Designing a minibinder against N-(5'-phosphoribosyl)anthranilate isomerase

How does a small helical protein hold on to a surface where histidines, threonines and exposed backbone lie among a few greasy side chains? Polar groups need partners once they lose their water, while hydrocarbon needs close cover. This site on N-(5'-phosphoribosyl)anthranilate isomerase from Nocardiaceae poses both problems. Nothing here has been assayed: all structures and effects on binding are a model's predictions.

The target sequence: MPVRAKLCGIRSESDLRIAIDAGADAVGFIAGVTHVSEDALDTDRAAWLAGQTPPFVTRVLVTHLGSAEAILELAEHVDVDAVQIHGLVTGETVRQVRSASTHRIIRAVHVTGPEAVGIARAAAADCDAVLLDSRTTDRLGGTGRTHDWSVSAAIVDELRVLGRPVILAGGLNTANVGDAIRKVRPFAVDVNSGVEHPSGDKSADACADFVTSARLALP

The starting binder, of 66 residues: MNITAEELYEKFVAQSRREGTATEEDYAQARAVIDADGPTADELFNQIMVHFDPDDYPELVEALRA

Here is the predicted structure of the unmutated complex.
């Protein structure tokens, strides 16, 4: 069963074409950030790139905005298929966005330890899919490693009972995505910087290898 | 050590103000989560760190581990 691949942080037409040519199932546009981000787009640029994305590639708006009104306004302008709520928000805010929106809602959950299982379960009630971000786990674990995926695997097992897809993110790259998929068995994997040149532009070879590795990881 | 979400919040605000790493909106959003959702300190830390790098908050990380 092939695992889907989302290529996030698309910031140019060149990045978008690279992601499409790599066979990405989804692309991510980051807009509405509350902190400095090299990948963040202004609203008009995000809308332009979303409009250049062909059918059969899911367009995901990734936002750090903290209010339902702000998130909905941005999502209406950018015209995407799904909204990934990555900000510091209440459960009520997530529910408000989902009930008022025609978009599919992805809620990001940081995986820092076993307590993330309960957090993911609660988030799953309010959204269409849960994205697991292990950046914080890397920092708390010291060295930026993402190979301790036991908590993420437990979350996938838990949310499978609820029928909620899980997207595994955080520190993935072409070298580790196969192992991550075999251990976690997620619905999809997400990558941003792990397929970039040092400049921050997408690498065509890395993107293609990532998608291929994700597709072939399970027999 | 079992710090509360309130204690973690206080440490987050104090350090962020010293270093200029967060805004009043960040503080208000964290407060709203505490009031609405009643998280543990670990749960609050996980949610705050969607915006921040834990390496920039060693005092919080140490408090959770102690």
């Amino acid at each position: 069963m092939p695992v889907r691949a989302k290529l996030c942080g698309i910031r140019s037409e060149s990045d978008l074409r690279i992601a499409i040519d790599a066979g990405a199932d989804a692309v991510g546009f980051i807009a509405g950030v509350t902190h400095v981000s090299e990948d963040a787009l202004d609203t008009d640029r995000a809308a332009w790139l979303a409009g250049q994305t062909p059918p059969f590639v899911t367009r995901v708006l990734v936002t750090h905005l903290g209010s339902a009104e702000a998130i909905l306004e941005l999502a209406e302008h950018v015209d995407v298929d799904a909204v990934q709520i990555h900000g510091l928000v209440t459960g009520e805010t997530v529910r408000q966005v989902r009930s008022a929106s025609t978009h599919r809602i992805i809620r990001a959950v940081h995986v820092t330890g076993p307590e993330a299982v309960g957090i993911a379960r609660a988030a799953a009630a309010d959204c269409d899919a849960v994205l697991l971000d292990s950046r914080t786990t890397d920092r708390l674990g010291g060295t930026g490693r993402t190979h301790d995926w036991s908590v993420s695997a437990a979350i996938v097992d838990e949310l499978r009972v609820l029928g909620r897809p899980v997207i595994l993110a955080g520190g993935l790259n072409t070298a580790n995505v196969g192992d991550a998929i075999r251990k976690v068995r997620p619905f999809a994997v997400d990558v941003n910087s792990g397929v970039e040149h040092p400049s921050g532009d997408k690498s065509a070879d890395a993107c293609a290898d990532f998608v291929t590795s994700a597709r072939l990881a399970l027999p | 050590m079992n710090i509360t979400a309130e204690e973690l919040y206080e440490k987050f605000v104090a350090q962020s103000r010293r270093e200029g790493t967060a805004t009043e909106e960040d503080y208000a959003q964290a407060r709203a989560v505490i009031d609405a959702d009643g998280p543990t300190a670990d749960e609050l830390f996980n949610q705050i760190m969607v915006h921040f790098d834990p390496d920039d908050y060693p005092e919080l990380v140490e408090a959770l581990r102690a």

Each round changes the template, the best binder so far.

What does Asn46Ser + Ile48Met do in the binder's third helix? Computed binding goes up. Asn46 rested against target Thr112 and Ile119, whereas serine hydrogen-bonds to the backbone of target His110. Met48 lies against target Leu88, which isoleucine only grazed. Either could help, and both enter the template.

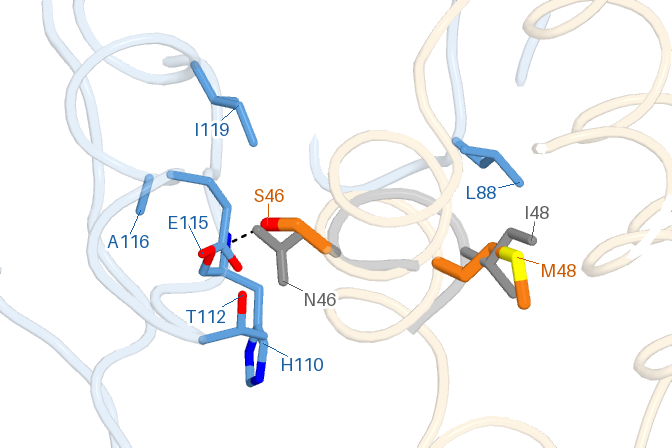
Asn46Ser + Ile48Met near target Leu88, His110, Thr112 and Ile119, with old side chains gray, new ones orange and target residues blue. Dashes in these pictures mark polar contacts in a single prediction; only those that persist from model to model count as bonds in the text.

How does Ser46Leu fare? Computed binding goes down. Leucine touches target His110 but has no hydroxyl to bond with its backbone, and the binder shifts, losing contacts with target Thr34 and Leu88. The spot seems to suit a small polar group, so serine stays.

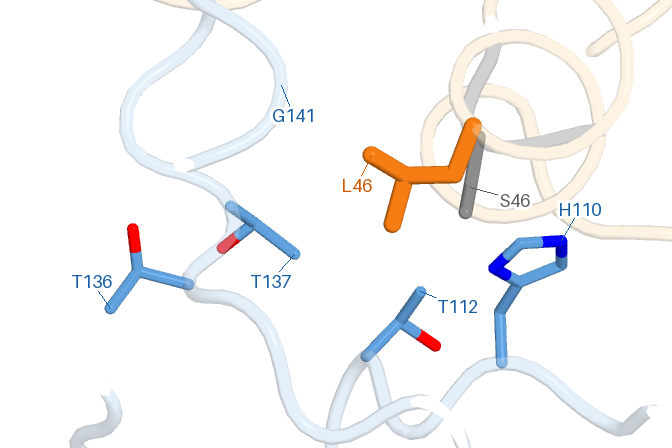
Ser46Leu near target His110 and Thr112, with the old binder laid onto the new pose.

What about Met48Arg + Val50Ala? Computed binding falls steeply, and the model cannot place the binder reliably. Met48 covered target Leu88, and Val50 sat against target His86, Ala108, Val109 and His110. A charge beside leucine or a gap left by alanine could each be responsible.

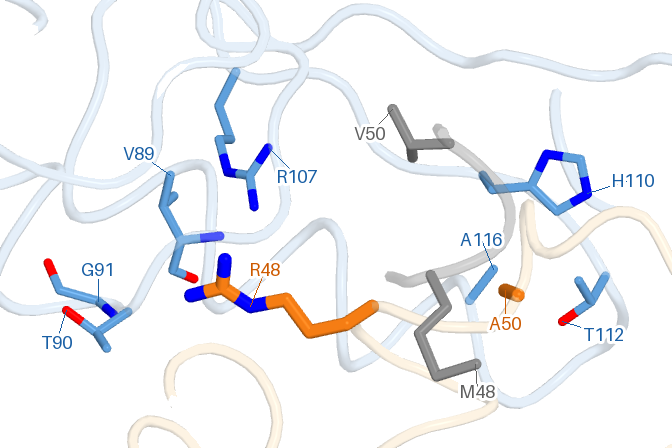
Met48Arg + Val50Ala laid onto the earlier pose, near target Val89, Arg107 and His110.

Where does Asp37Lys + His51Ile lead? Computed binding drops, with no dependable pose. Asp37, in the second helix, bonded to the backbone of target Gly91, and His51, in the third, to that of target Leu88. Lysine cannot accept a hydrogen bond as aspartate does, and isoleucine's side chain makes none. The pair is discarded.

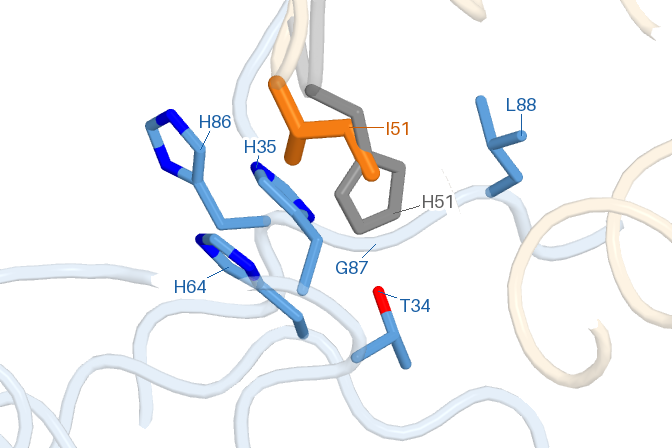
His51Ile among target Thr34, His35, His64 and Leu88.

What happens with Val50Thr? Computed binding goes up sharply. Threonine has nearly valine's shape and keeps the same neighbours, while adding a hydrogen bond to the backbone of target Gly87 and another from its own backbone to target His86. Nearby, binder Gln47 now bonds to the backbone of target Val89. The hydroxyl probably satisfies a polar group that a methyl could not. Thr50 joins the template.

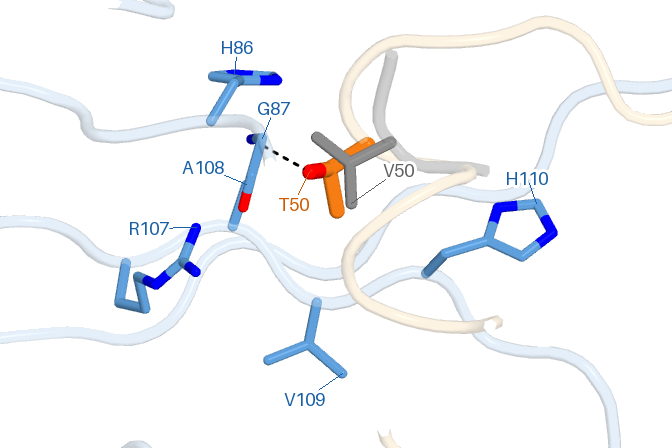
Val50Thr beside target His86, Gly87, Ala108, Val109 and His110.

And Asp53Lys, in the loop after the third helix? Computed binding goes far down. Neither side chain keeps a steady contact with the target, so direct contacts do not explain this. Binder Gln47 loses its bond to target Val89, hinting that the charge reversal acts indirectly.

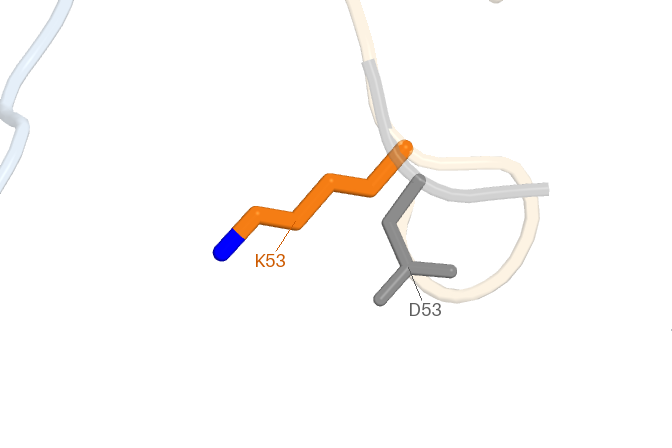
Asp53Lys, with no target residue close enough to draw.

What comes of Phe45Asp? The result is a large fall in computed binding. The ring, on the third helix, leaned on target Thr112. With aspartate the binder sits differently, and this position only brushes target His35. Phenylalanine may support both the interface and the binder's own fold.

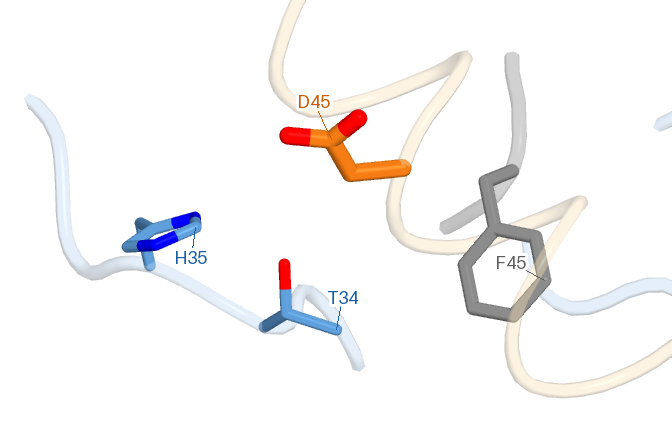
Phe45Asp near target Thr34 and His35, with the old binder laid onto the new pose.

How does the loop respond to Asp55Gly? Computed binding declines. Aspartate lay at the fringe of target Thr137, Asp138 and Arg145. Glycine gains a backbone hydrogen bond to target Thr137, but binder His51 loses its bond to target His35. Lost charge or extra flexibility may outweigh the gain, and Asp55 stays.

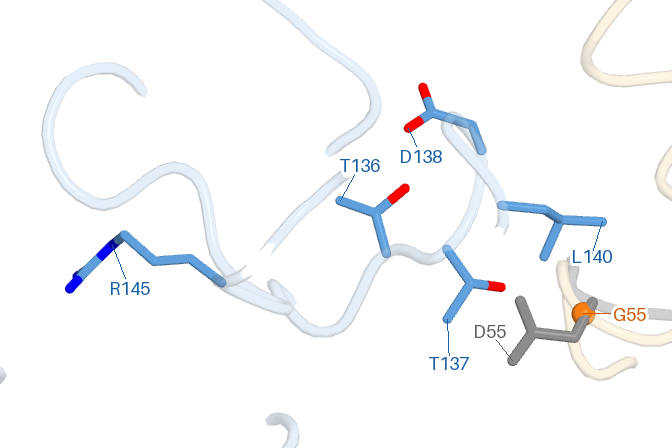
Asp55Gly near target Thr137, Asp138 and Arg145.

What does Gln47Trp bring? Computed binding drops heavily, leaving the pose uncertain. Glutamine's slender amide bonded to the backbone of target Val89, and a bulky indole probably cannot reproduce that fit.

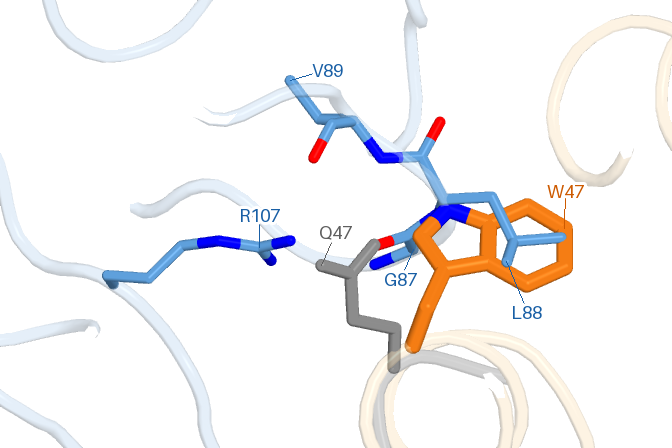
Gln47Trp laid onto the earlier pose, near target Gly87, Leu88 and Val89.

And Ala32Val + Phe52Gln? Computed binding is much lower, and no reliable pose emerges. Ala32, in the second helix, only skimmed target Thr90, while the loop residue Phe52 lay against target His35. Losing that ring contact is a plausible cause, though valine may contribute.

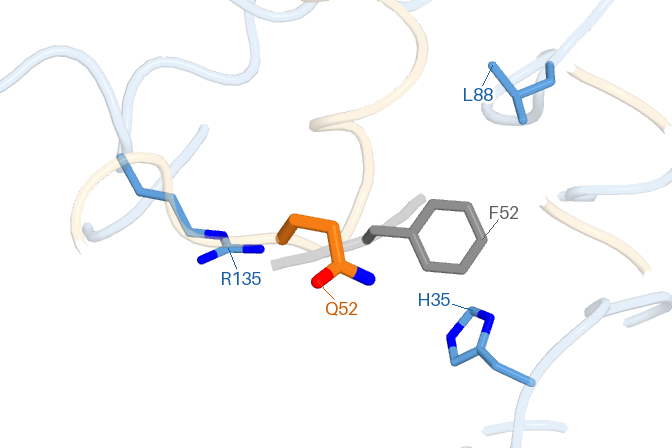
Phe52Gln near target His35, Leu88 and Arg135.

What follows from Thr21Ile + Asp37Ala? Down goes computed binding, by a wide margin, with the binder's placement in doubt. Loop residue Thr21 had no lasting target contact, whereas Asp37 touched target Thr90 and bonded to the backbone of target Gly91. Alanine cannot make that bond, which makes it the likelier, though unproven, cause.

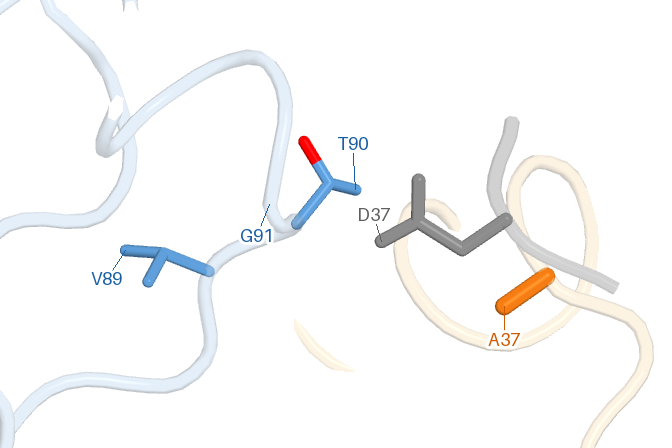
Asp37Ala beside target Val89, Thr90 and Gly91.

How does Asp42Glu + His51Asn turn out? Computed binding sinks a long way. Asp42, on the third helix, sat near the like charge of target Glu115, and glutamate makes no steady contact. Asn51 still bonds to target His35 and His64 but loses target Thr34 and Gly87, while binder Gln47 and Thr50 lose bonds to the target backbone. Being polar may not be enough at 51, although both changes could matter.

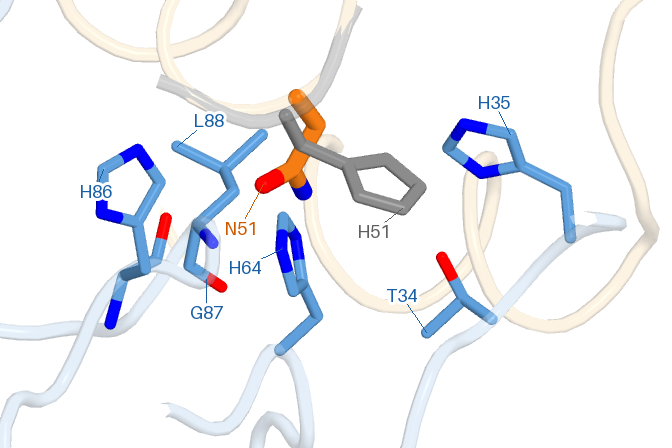
His51Asn among target Thr34, His35, His64 and Gly87.

What is the effect of Met48Ile + Pro54Gly? Computed binding rises. The restored isoleucine only grazes target Leu88, and loop position 54 swaps faint contacts with target His110 and Arg135 for one with target Thr136. Binder Gln29 gains a bond to the backbone of target Leu88, while His51 loses some hydrogen bonds. A freer loop may let the helices settle, but the contacts give no clear reason. Both changes enter the template.

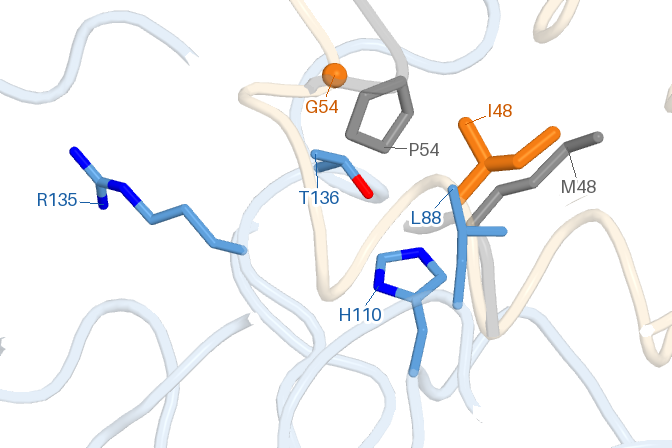
Met48Ile + Pro54Gly near target Leu88, His110, Arg135 and Thr136.

What about Gln47Ile + His51Leu? Computed binding goes down sharply, without a trustworthy pose. Gln47 bonded to the backbone of target Val89 and His51 to target Thr34, and both lay against target Gly87 and Leu88. Hydrocarbon side chains would leave those polar partners unsatisfied.

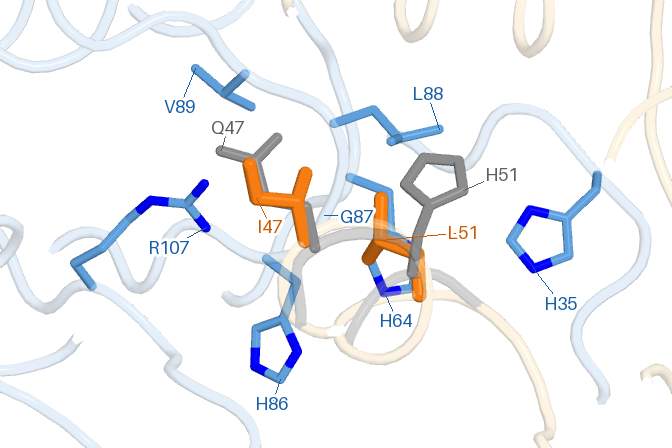
Gln47Ile + His51Leu laid onto the earlier pose, near target His64, Gly87, Leu88 and Val89.

Where does Phe45Arg + Phe52Leu take the design? Computed binding falls far, and the model finds no convincing placement. Phe45 covered target His110 and Thr112, and Phe52 met target His35. Both rings go at once, so their shares are unclear.

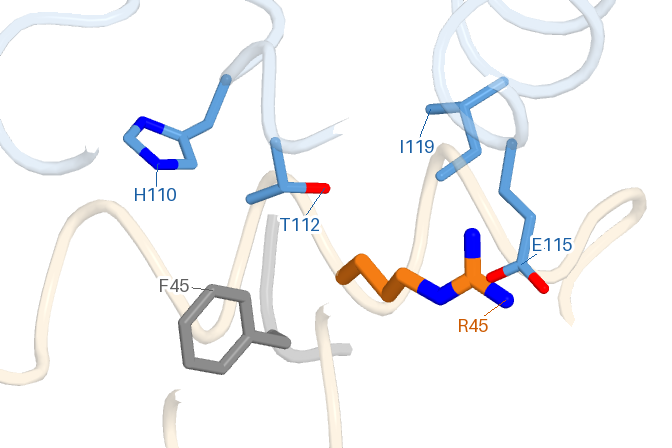
Phe45Arg laid onto the earlier pose, near target His110, Thr112 and Glu115.

How does Gln47Tyr + His51Gln fare? Computed binding is far lower, and the pose is unresolved. Both newcomers can hydrogen-bond, but their shapes differ from those that reached target Val89 and Thr34. Geometry seems to matter as well as polarity.

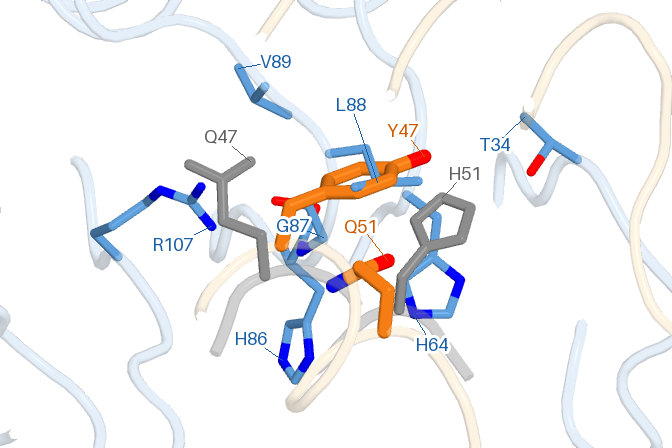
Gln47Tyr + His51Gln laid onto the earlier pose, near target Thr34, His64, Leu88 and Val89.

What does Phe52Leu do alone? Computed binding goes down. Leucine still touches target His35, but binder Gln29 and Thr50 lose their bonds to the backbone of target Leu88 and Gly87, despite new bonds elsewhere. A flat ring may seat the binder better. The milder loss suggests that Phe45Arg added to the earlier fall. Phe52 stays.

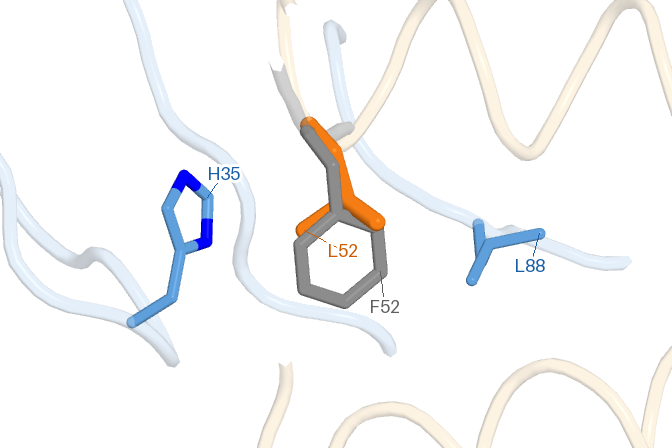
Phe52Leu beside target His35 and Leu88.

The best design overall carries Asn46Ser + Val50Thr + Pro54Gly, with position 48 back at isoleucine. Its computed binding is far above that of the start, and its interface is predicted with confidence.

The final sequence: MNITAEELYEKFVAQSRREGTATEEDYAQARAVIDADGPTADELFSQIMTHFDGDDYPELVEALRA

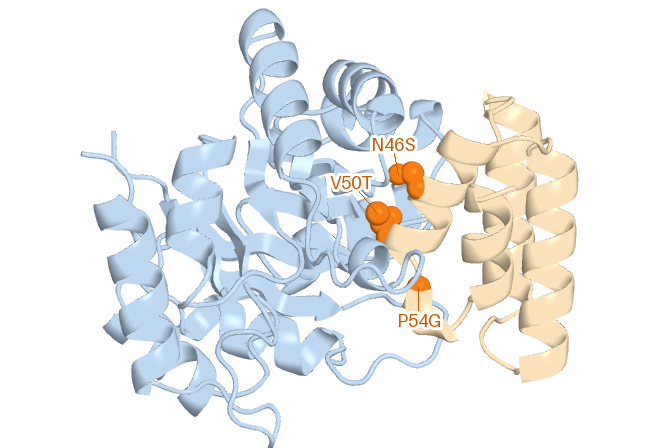
The final complex, with the target pale blue, the binder pale orange and side chains that differ from the start as orange spheres.

So what does this target want? The predictions favor polar side chains fitted closely to its exposed backbone: binder Ser46 at target His110, Gln47 at target Val89 and, most clearly, Thr50 at target Gly87. They also favor keeping Asp37 by target Gly91 and His51 by target Thr34, though neither was changed alone. Around these, they favor rings at binder positions 45 and 52, against target His110 and Thr112 and target His35 respectively. In the final model, binder Ala30 and Val33 cover target Leu88, binder Val61 and Leu64 meet target Leu140, and binder Asp55 forms a salt bridge with target Arg139.

The predictions argue against bulky or greasy replacements at 46 and 47, charge at 45, and giving up the loop aspartates at 53 and 55, even where they make little contact.